User: What surface does this minibinder cover on its target, a VCBS repeat-containing protein from a Chitinophagaceae bacterium?

Target sequence: MIDARLNNNRVKGFSEQRLPESMYELFDFVDDNKQVKQLGRGDYYLIGKRYKISDNTIGLLMFGSDDKISTSSQLFVWDIKAGKIVQTVYLAASYGDEEGFSNAISYLEDVNGDKKMDIVNITCSSDYSSKKKYQVASTIYVFNGQRFIATKQKADLKKYPAQCK

Starting binder, 85 residues: MRFGLRISAIRVTRRGDSYIAEVQSDDGETIELLLSERFVERLRRDPEYREDIVNFKVRTFGVSEDAAREYLELLRRVLRVIRRQ

Here is the predicted structure of the unmutated complex.
């Protein structure tokens, strides 16, 4: 389970190693929609686990704080031969105040039996209504050989529980 | 090294304060690299920064030193094209 919630000033699955600002430009890329993507100045990033996605693809997990009121964990997908990022996938995000919250998490495992890592992303949120009803949404991403693609398949919430607290 | 791209052409265009390098391989595939002016200038001036990049890629991404140096060689080729402009 991949999370973005702080516990005792730590995030599970991340080292205390901060990404040096001198290395931020290595994470600049142009996405498939021709949009420039860059790490935010003034933000900080923690380096997490490295995943072997395929022989030519590495996933690097990174925690980031975007604006002091929200946190996130992202998977940076790297093409080894090209030496560049081809995708980022939001795996987890945490936001909350006294009126409501949103908490997204991910599970990284093979969910379709093809022996390749998939992503099960689950968001739990509450609205401002007086009833304590949670709204749960899920997205399953499958690796197609080059990138993770969102599918229309829903997650089995008994196997992949949401985090509503 | 064998797992790097075999480069047939490099074309660079400018986009704001950055360069977009289109790198064409011998098999017709094209990749795009984004290099900020600051990154380009630092790569030119600072050999220690170039070594820091190699070490960062080896340590953080777990690639071989040869693969990290192939990346750096690709950047050096892109820098030559930028200077031609």
């Amino acid at each position: 389970m991949i999370d973005a919630r702080l516990n005792n000033n730590r995030v599970k699955g991340f080292s205390e190693q901060r990404l040096p600002e001198s290395m931020y430009e290595l994470f600049d890329f142009v996405d498939d929609n021709k949009q420039v993507k860059q790490l935010g100045r003034g933000d900080y990033y923690l380096i997490g686990k490295r995943y072997k996605i395929s022989d030519n693809t590495i996933g690097l997990l990174m925690f980031g704080s975007d604006d002091k009121i929200s946190t996130s964990s992202q998977l940076f997908v790297w093409d080894i031969k090209a030496g560049k990022i081809v995708q980022t996938v939001y795996l987890a995000a945490s936001y909350g105040d006294e009126e409501g919250f949103s908490n997204a998490i991910s599970y990284l495992e093979d969910v379709n039996g093809d022996k390749k890592m998939d992503i099960v992303n689950i968001t739990c949120s509450s609205d401002y209504s007086s009833k304590k009803k949670y709204q749960v949404a899920s997205t399953i991403y499958v690796f197609n050989g080059q990138r993770f693609i969102a599918t229309k398949q829903k997650a089995d919430l008994k196997k992949y529980p949401a985090q509503c607290k | 090294m064998r797992f790097g791209l075999r480069i047939s052409a490099i074309r660079v265009t400018r986009r704001g304060d950055s360069y977009i390098a289109e790198v064409q391989s011998d098999d017709g595939e094209t990749i795009e690299l984004l290099l900020s002016e600051r990154f380009v200038e630092r790569l030119r001036r600072d050999p220690e920064y170039r070594e820091d990049i190699v070490n960062f890629k080896v340590r953080t991404f777990g690639v071989s030193e040869d693969a990290a140096r192939e990346y750096l060689e690709l950047l050096r080729r892109v820098l030559r094209v930028i200077r031609r402009q």

Reply: It covers a largely hydrophobic patch formed by the target's helical residues M23, L26 and F27 and strand residues I47, L60 and W78. The site also includes the charged E25 and K34 and the stretch from I80 to K84. The binder meets it mainly with its second helix and third strand, helped by its first helix. All structures and binding effects here are computed estimates that no experiment has checked.

User: The first round is I31->Y. What does that do?

Reply: Binder I31, in the third strand, rests against target A82 and K84. The substitution is predicted to leave stability about the same. Tyrosine reaches the same residues, so its ring seems to be accommodated without adding anything. The starting design remains the parent sequence, the best so far and the basis for the next substitution.

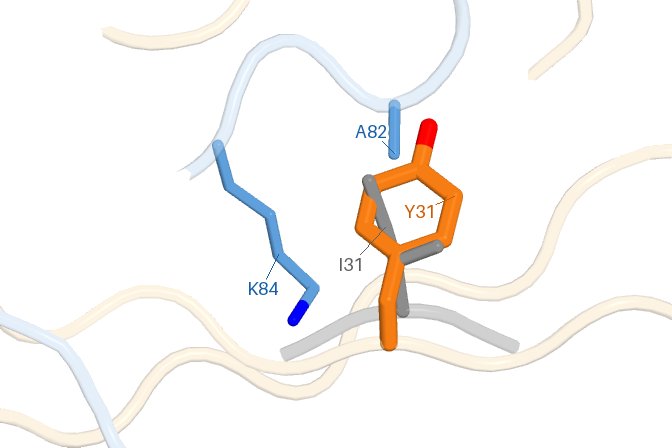
I31->Y beside target A82 and K84, with the old side chain in gray, the new one in orange and target residues in blue. Each close-up shows one of several predicted models, with close polar atoms joined by dashes; some don't hold up in repeat predictions, and the text doesn't count them.

User: What about F56->L?

Reply: F56, on the binder's second helix, nestles among target L19, M23, L26 and F27. Leucine is predicted to destabilize the complex greatly and is not kept. No reliable bound arrangement emerges, so its contacts are unknown. Leucine is also hydrophobic, which suggests that this pocket needs the size or flat shape of the ring.

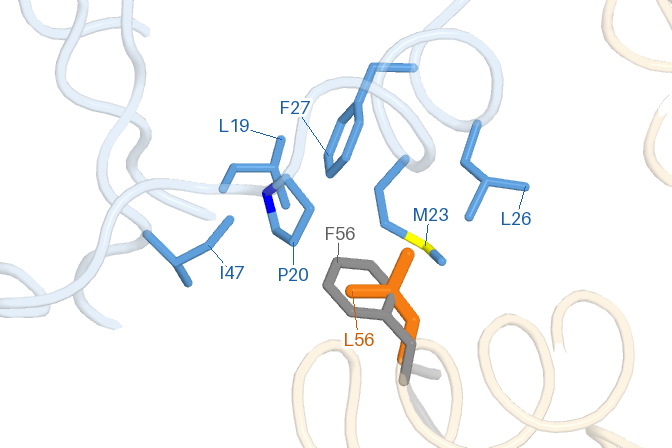
F56->L with target L19, P20, M23, L26, F27 and I47.

User: And L33->F?

Reply: Binder L33, in the third strand, lies against target K84. Predicted stability hardly moves, and the parent sequence stays. Phenylalanine keeps that contact, while binder R15 loses its hydrogen bond to the backbone of target K34. There appears to be room for a larger side chain here, but no net reward.

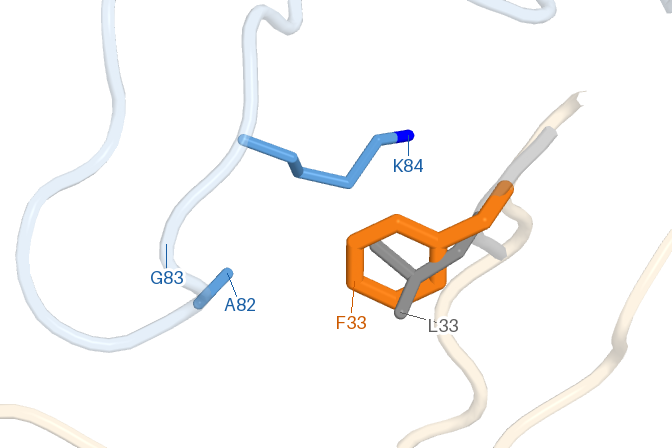
L33->F next to target A82, G83 and K84.

User: What happens with Y49->F?

Reply: Y49, in the binder's second helix, touches target S22 and hydrogen bonds to its backbone. Removing the hydroxyl is predicted to destabilize the complex severely, so tyrosine stays. Phenylalanine contacts target S22 and M23 but cannot make the bond. Elsewhere, binder R38 loses its salt bridge to target E25, binder S36 bonds to E25 instead, and binder F3 settles against target K81. The hydroxyl probably helps hold the binder in position along the target's helix.

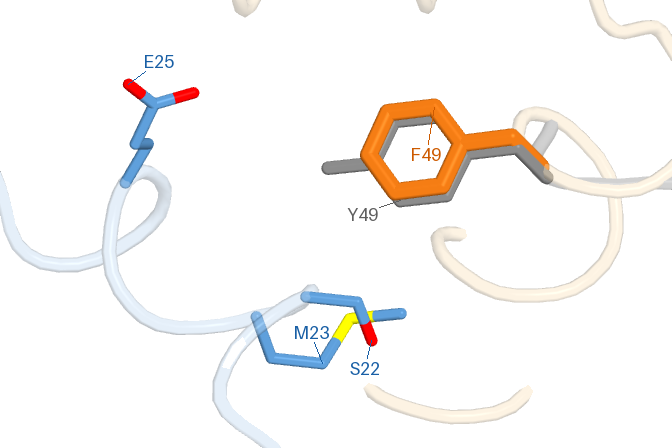
Y49->F near target S22, M23 and E25.

User: How does A67->Q fare?

Reply: A67, in the binder's third helix, has no consistent contact with the target. The change is predicted to be neutral and is not adopted. Glutamine only grazes target I80, presumably too lightly to matter.

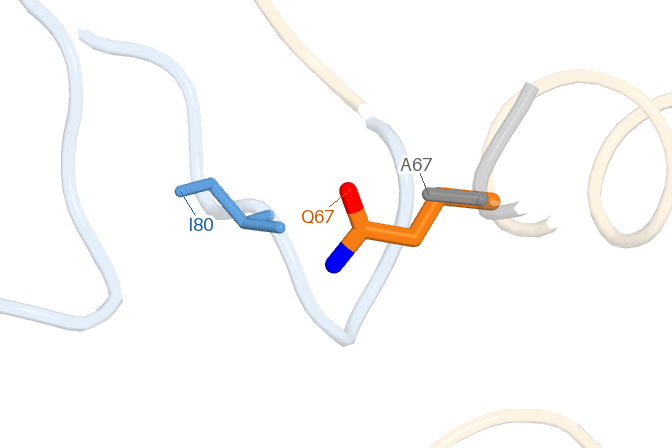
A67->Q alongside target I80.

User: What does F3->I do?

Reply: F3 sits in a loop at the start of the binder and just brushes target K81. The modelled complex is about as stable with isoleucine, so the parent sequence is unchanged. The new residue makes no lasting contact, which suggests that the ring contributes little.

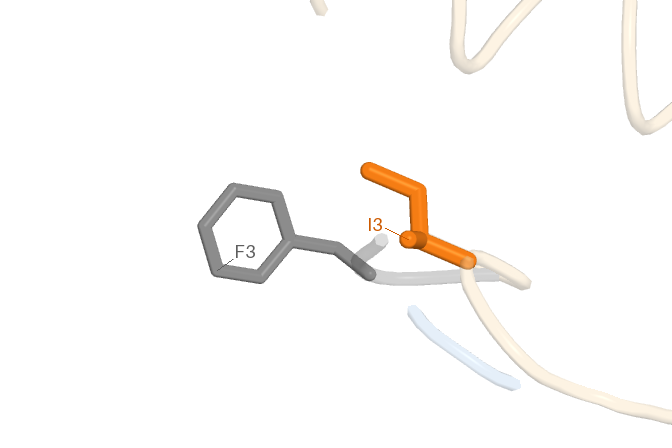
F3->I, with no target residue near enough to be drawn.

User: And R38->M?

Reply: R38, on the binder's first helix, forms a salt bridge with target E25, though it also lies near the positive charge of target R41. Methionine is predicted to destabilize the complex and is dropped. It has no steady partner on the target, and binder S36 picks up a hydrogen bond to E25. The salt bridge appears to be worth more than that bond and any relief from charge repulsion together.

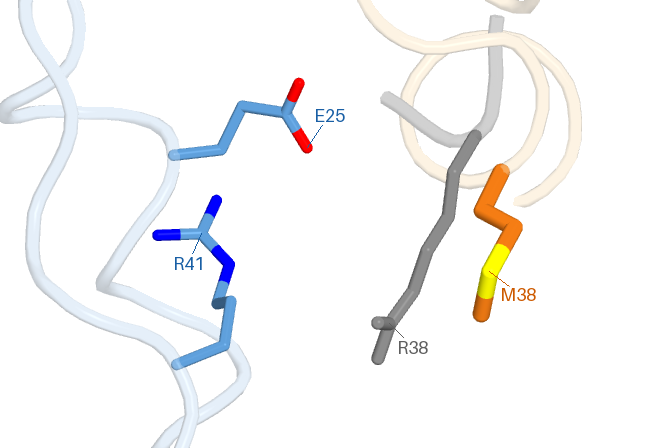
R38->M with target E25 and R41.

User: What comes of E32->D?

Reply: Binder E32, in the third strand, pairs with the charge of target K34, and its backbone hydrogen bonds to target K84. The prediction is essentially unchanged, as is the parent sequence. Aspartate preserves both interactions and touches target V30, so the shorter acid seems an adequate stand-in. Binder R15 loses its bond to the target K34 backbone, and binder L34 its contact with target F29, at no evident net cost.

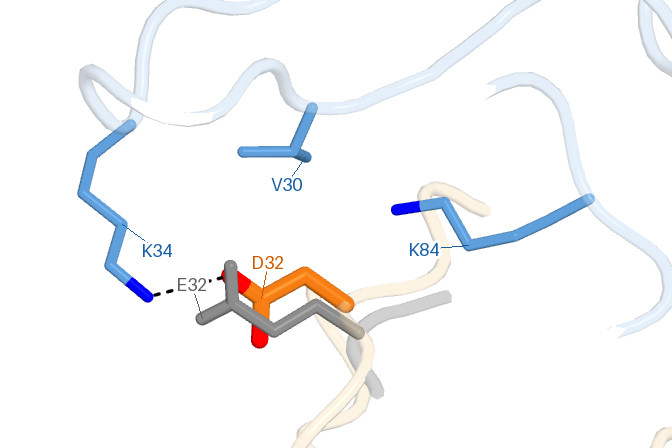
E32->D among target V30, K34 and K84.

User: What about R59->W?

Reply: R59, in the binder's second helix, makes a hydrogen bond through its backbone to target R50. A large destabilization is predicted, and arginine is retained. Tryptophan keeps that bond and leans on target I47. Binder M1 and R42 gain contacts with target I80 and S22, respectively, while binder Y71 loses target L26. These contacts do not readily explain so large a loss, although the bulky ring may shift how the binder sits.

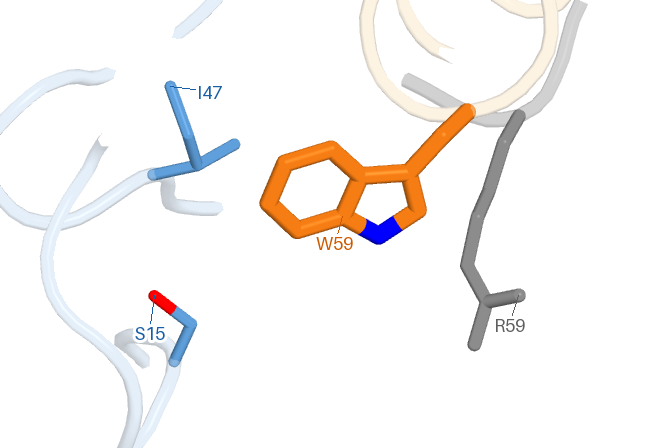
R59->W near target S15 and I47.

User: Back at position 32, what does E32->L do?

Reply: The binder's glutamate has the salt bridge to target K34 and the backbone bond to target K84. Leucine is predicted neither to stabilize nor to destabilize the complex appreciably, and is not carried forward. Both polar interactions disappear, leaving contact with target V30. Since glutamate, aspartate and leucine fare alike, the salt bridge looks dispensable, perhaps because hydrophobic contact can make up for it.

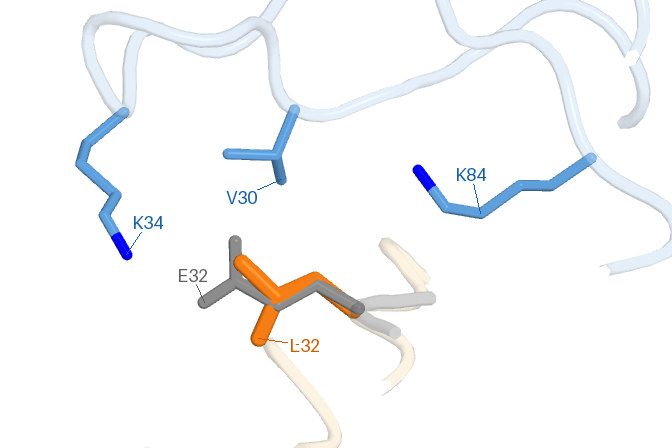
E32->L with target V30, K34 and K84.

User: How about F39->K?

Reply: F39, on the binder's first helix, presses against target E25 and L26. Lysine is predicted to destabilize the complex sharply and is set aside. The variant cannot be placed on the target with confidence. Although lysine could in principle pair with E25, the likelier need here is a broad nonpolar surface to cover L26.

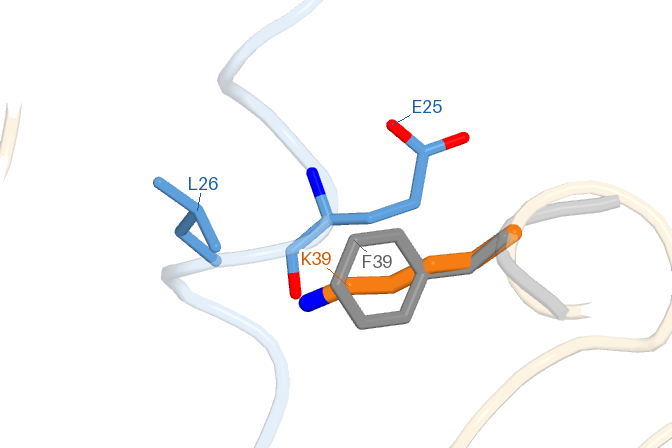
F39->K laid onto the parent sequence's pose, beside target E25 and L26.

User: What happens with L75->R?

Reply: L75, in the binder's third helix, makes no regular contact with the target. Arginine is predicted to stabilize the complex, and this variant becomes the parent sequence. R75 hydrogen bonds to the backbone of target G83, while binder E32 gains close contact with target K34 and binder Y71 with target W78. Arginine is long and ends in hydrogen bond donors, so it probably reaches a backbone carbonyl that leucine cannot use.

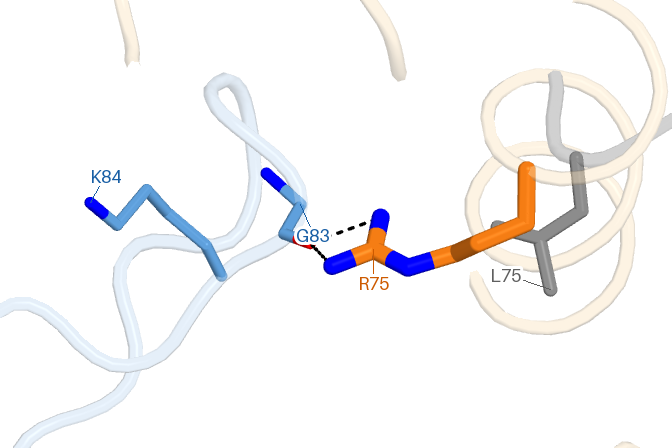
L75->R next to target G83 and K84.

User: On that parent sequence, what does L35->R do?

Reply: L35, in the binder's third strand, also lacks a steady target contact. This arginine is predicted to destabilize the complex greatly, so leucine stays. It only skims target D28. Binder S36 gains a hydrogen bond to target E25, but binder L34 loses target F29 and binder F56 loses target I47. Leucine may support the binder's own fold, in which case a charge here could displace neighbors that do touch the target.

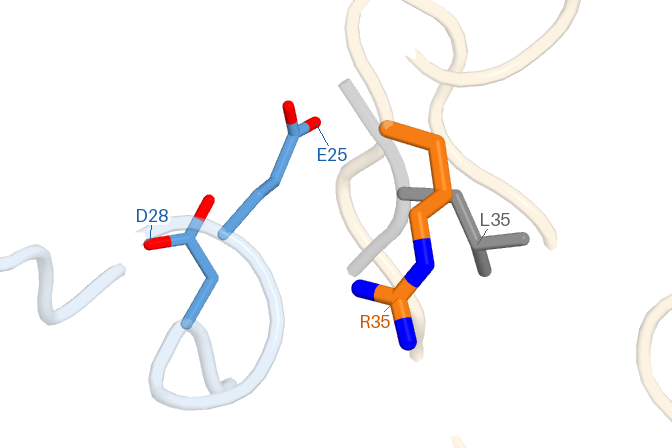
L35->R near target E25 and D28.

User: And D17->E?

Reply: D17 lies in a binder loop with no persistent partner on the target. Computed stability is much the same, and the parent sequence holds. Glutamate finds no partner either. Binder I20 gains contact with target V30, but lengthening this acid seems to matter little.

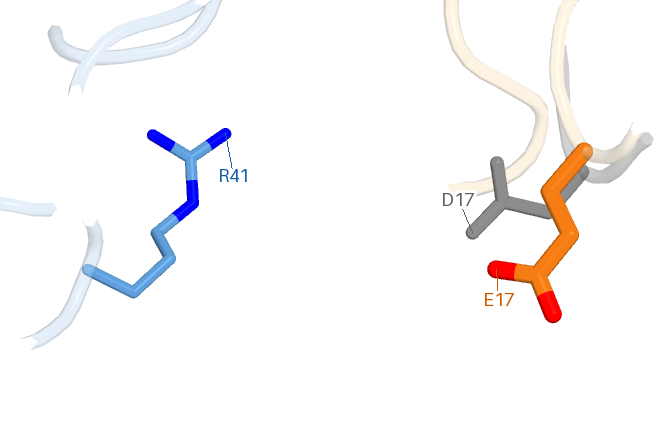
D17->E with target R41.

User: What does A67->Q do now that R75 is present?

Reply: In this parent sequence, binder A67 lightly touches target I80. The prediction is again neutral, and alanine stays. Glutamine makes the same glancing contact, so its amide apparently finds nothing useful in either background.

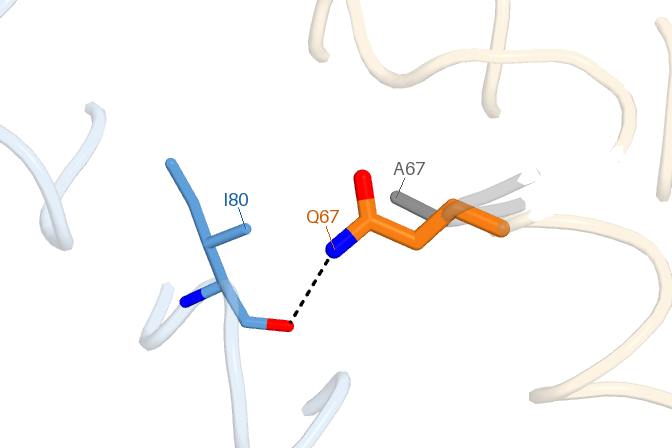
A67->Q beside target I80.

User: What about Y71->N?

Reply: Y71, in the binder's third helix, currently rests on target W78. Asparagine is predicted to stabilize the complex and is carried forward. It hydrogen bonds to the backbone of target I80 and K81 and sits against G83, while binder R75 adds a bond to the backbone of target A82. The W78 contact goes, as does the packing of binder E32 on target K34 and binder F56 on target I47. The small amide plausibly lets this helix fit the target's loop more closely.

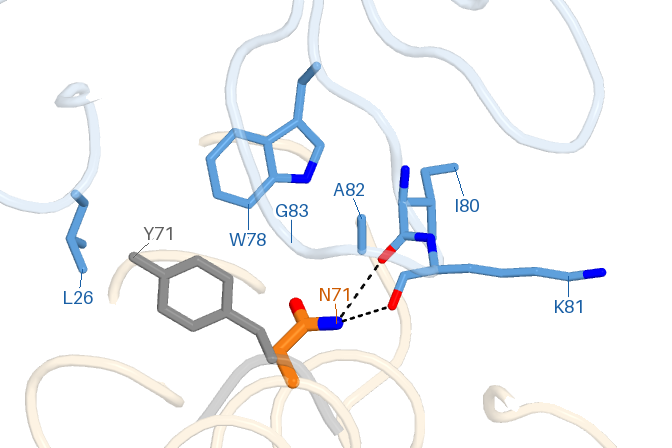
Y71->N among target L26, W78, I80, K81, A82 and G83.

User: Which design is best overall?

Reply: It is the one carrying L75->R and Y71->N. It is predicted to form a much more stable complex than the starting design, and its interface is modelled with confidence.

Final binder: MRFGLRISAIRVTRRGDSYIAEVQSDDGETIELLLSERFVERLRRDPEYREDIVNFKVRTFGVSEDAARENLELRRRVLRVIRRQ

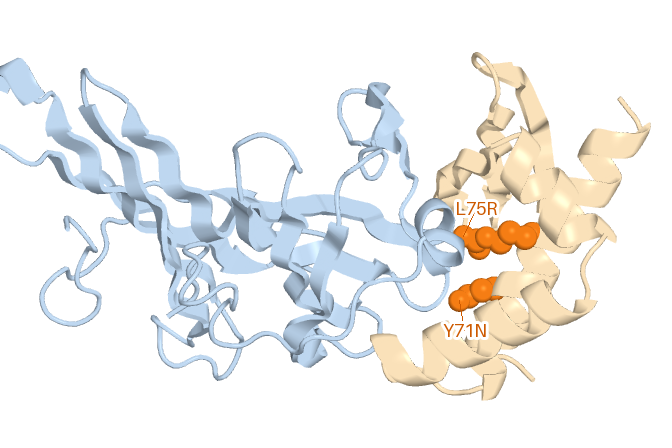
The whole final complex, with the target in pale blue, the binder in pale orange and the substituted side chains N71 and R75 as orange spheres.

User: So what does this target want from a binder?

Reply: The predictions favor a hydrophobic center with well-placed polar groups around it. Binder F56 and F39 put aromatic rings against the target's helix around L26, Y49 adds a hydroxyl for the backbone of target S22, and R38 supplies a positive charge for target E25. Binder L34, I53, T60 and F61 also cover nonpolar surface, though no round tests them.

The predicted gains come from bonding to the target's backbone from I80 to G83, using a long donor at binder position 75 and, with that arginine in place, a compact amide at 71. Binder positions 3, 17, 31, 32, 33 and 67 tolerate the substitutions tried without benefiting from them.

The predictions argue against shrinking binder F56 to leucine, putting lysine at 39, removing the Y49 hydroxyl or giving up the R38 charge. They also disfavor tryptophan at 59 and arginine at 35, so a side chain with no steady target contact of its own is not necessarily free to change.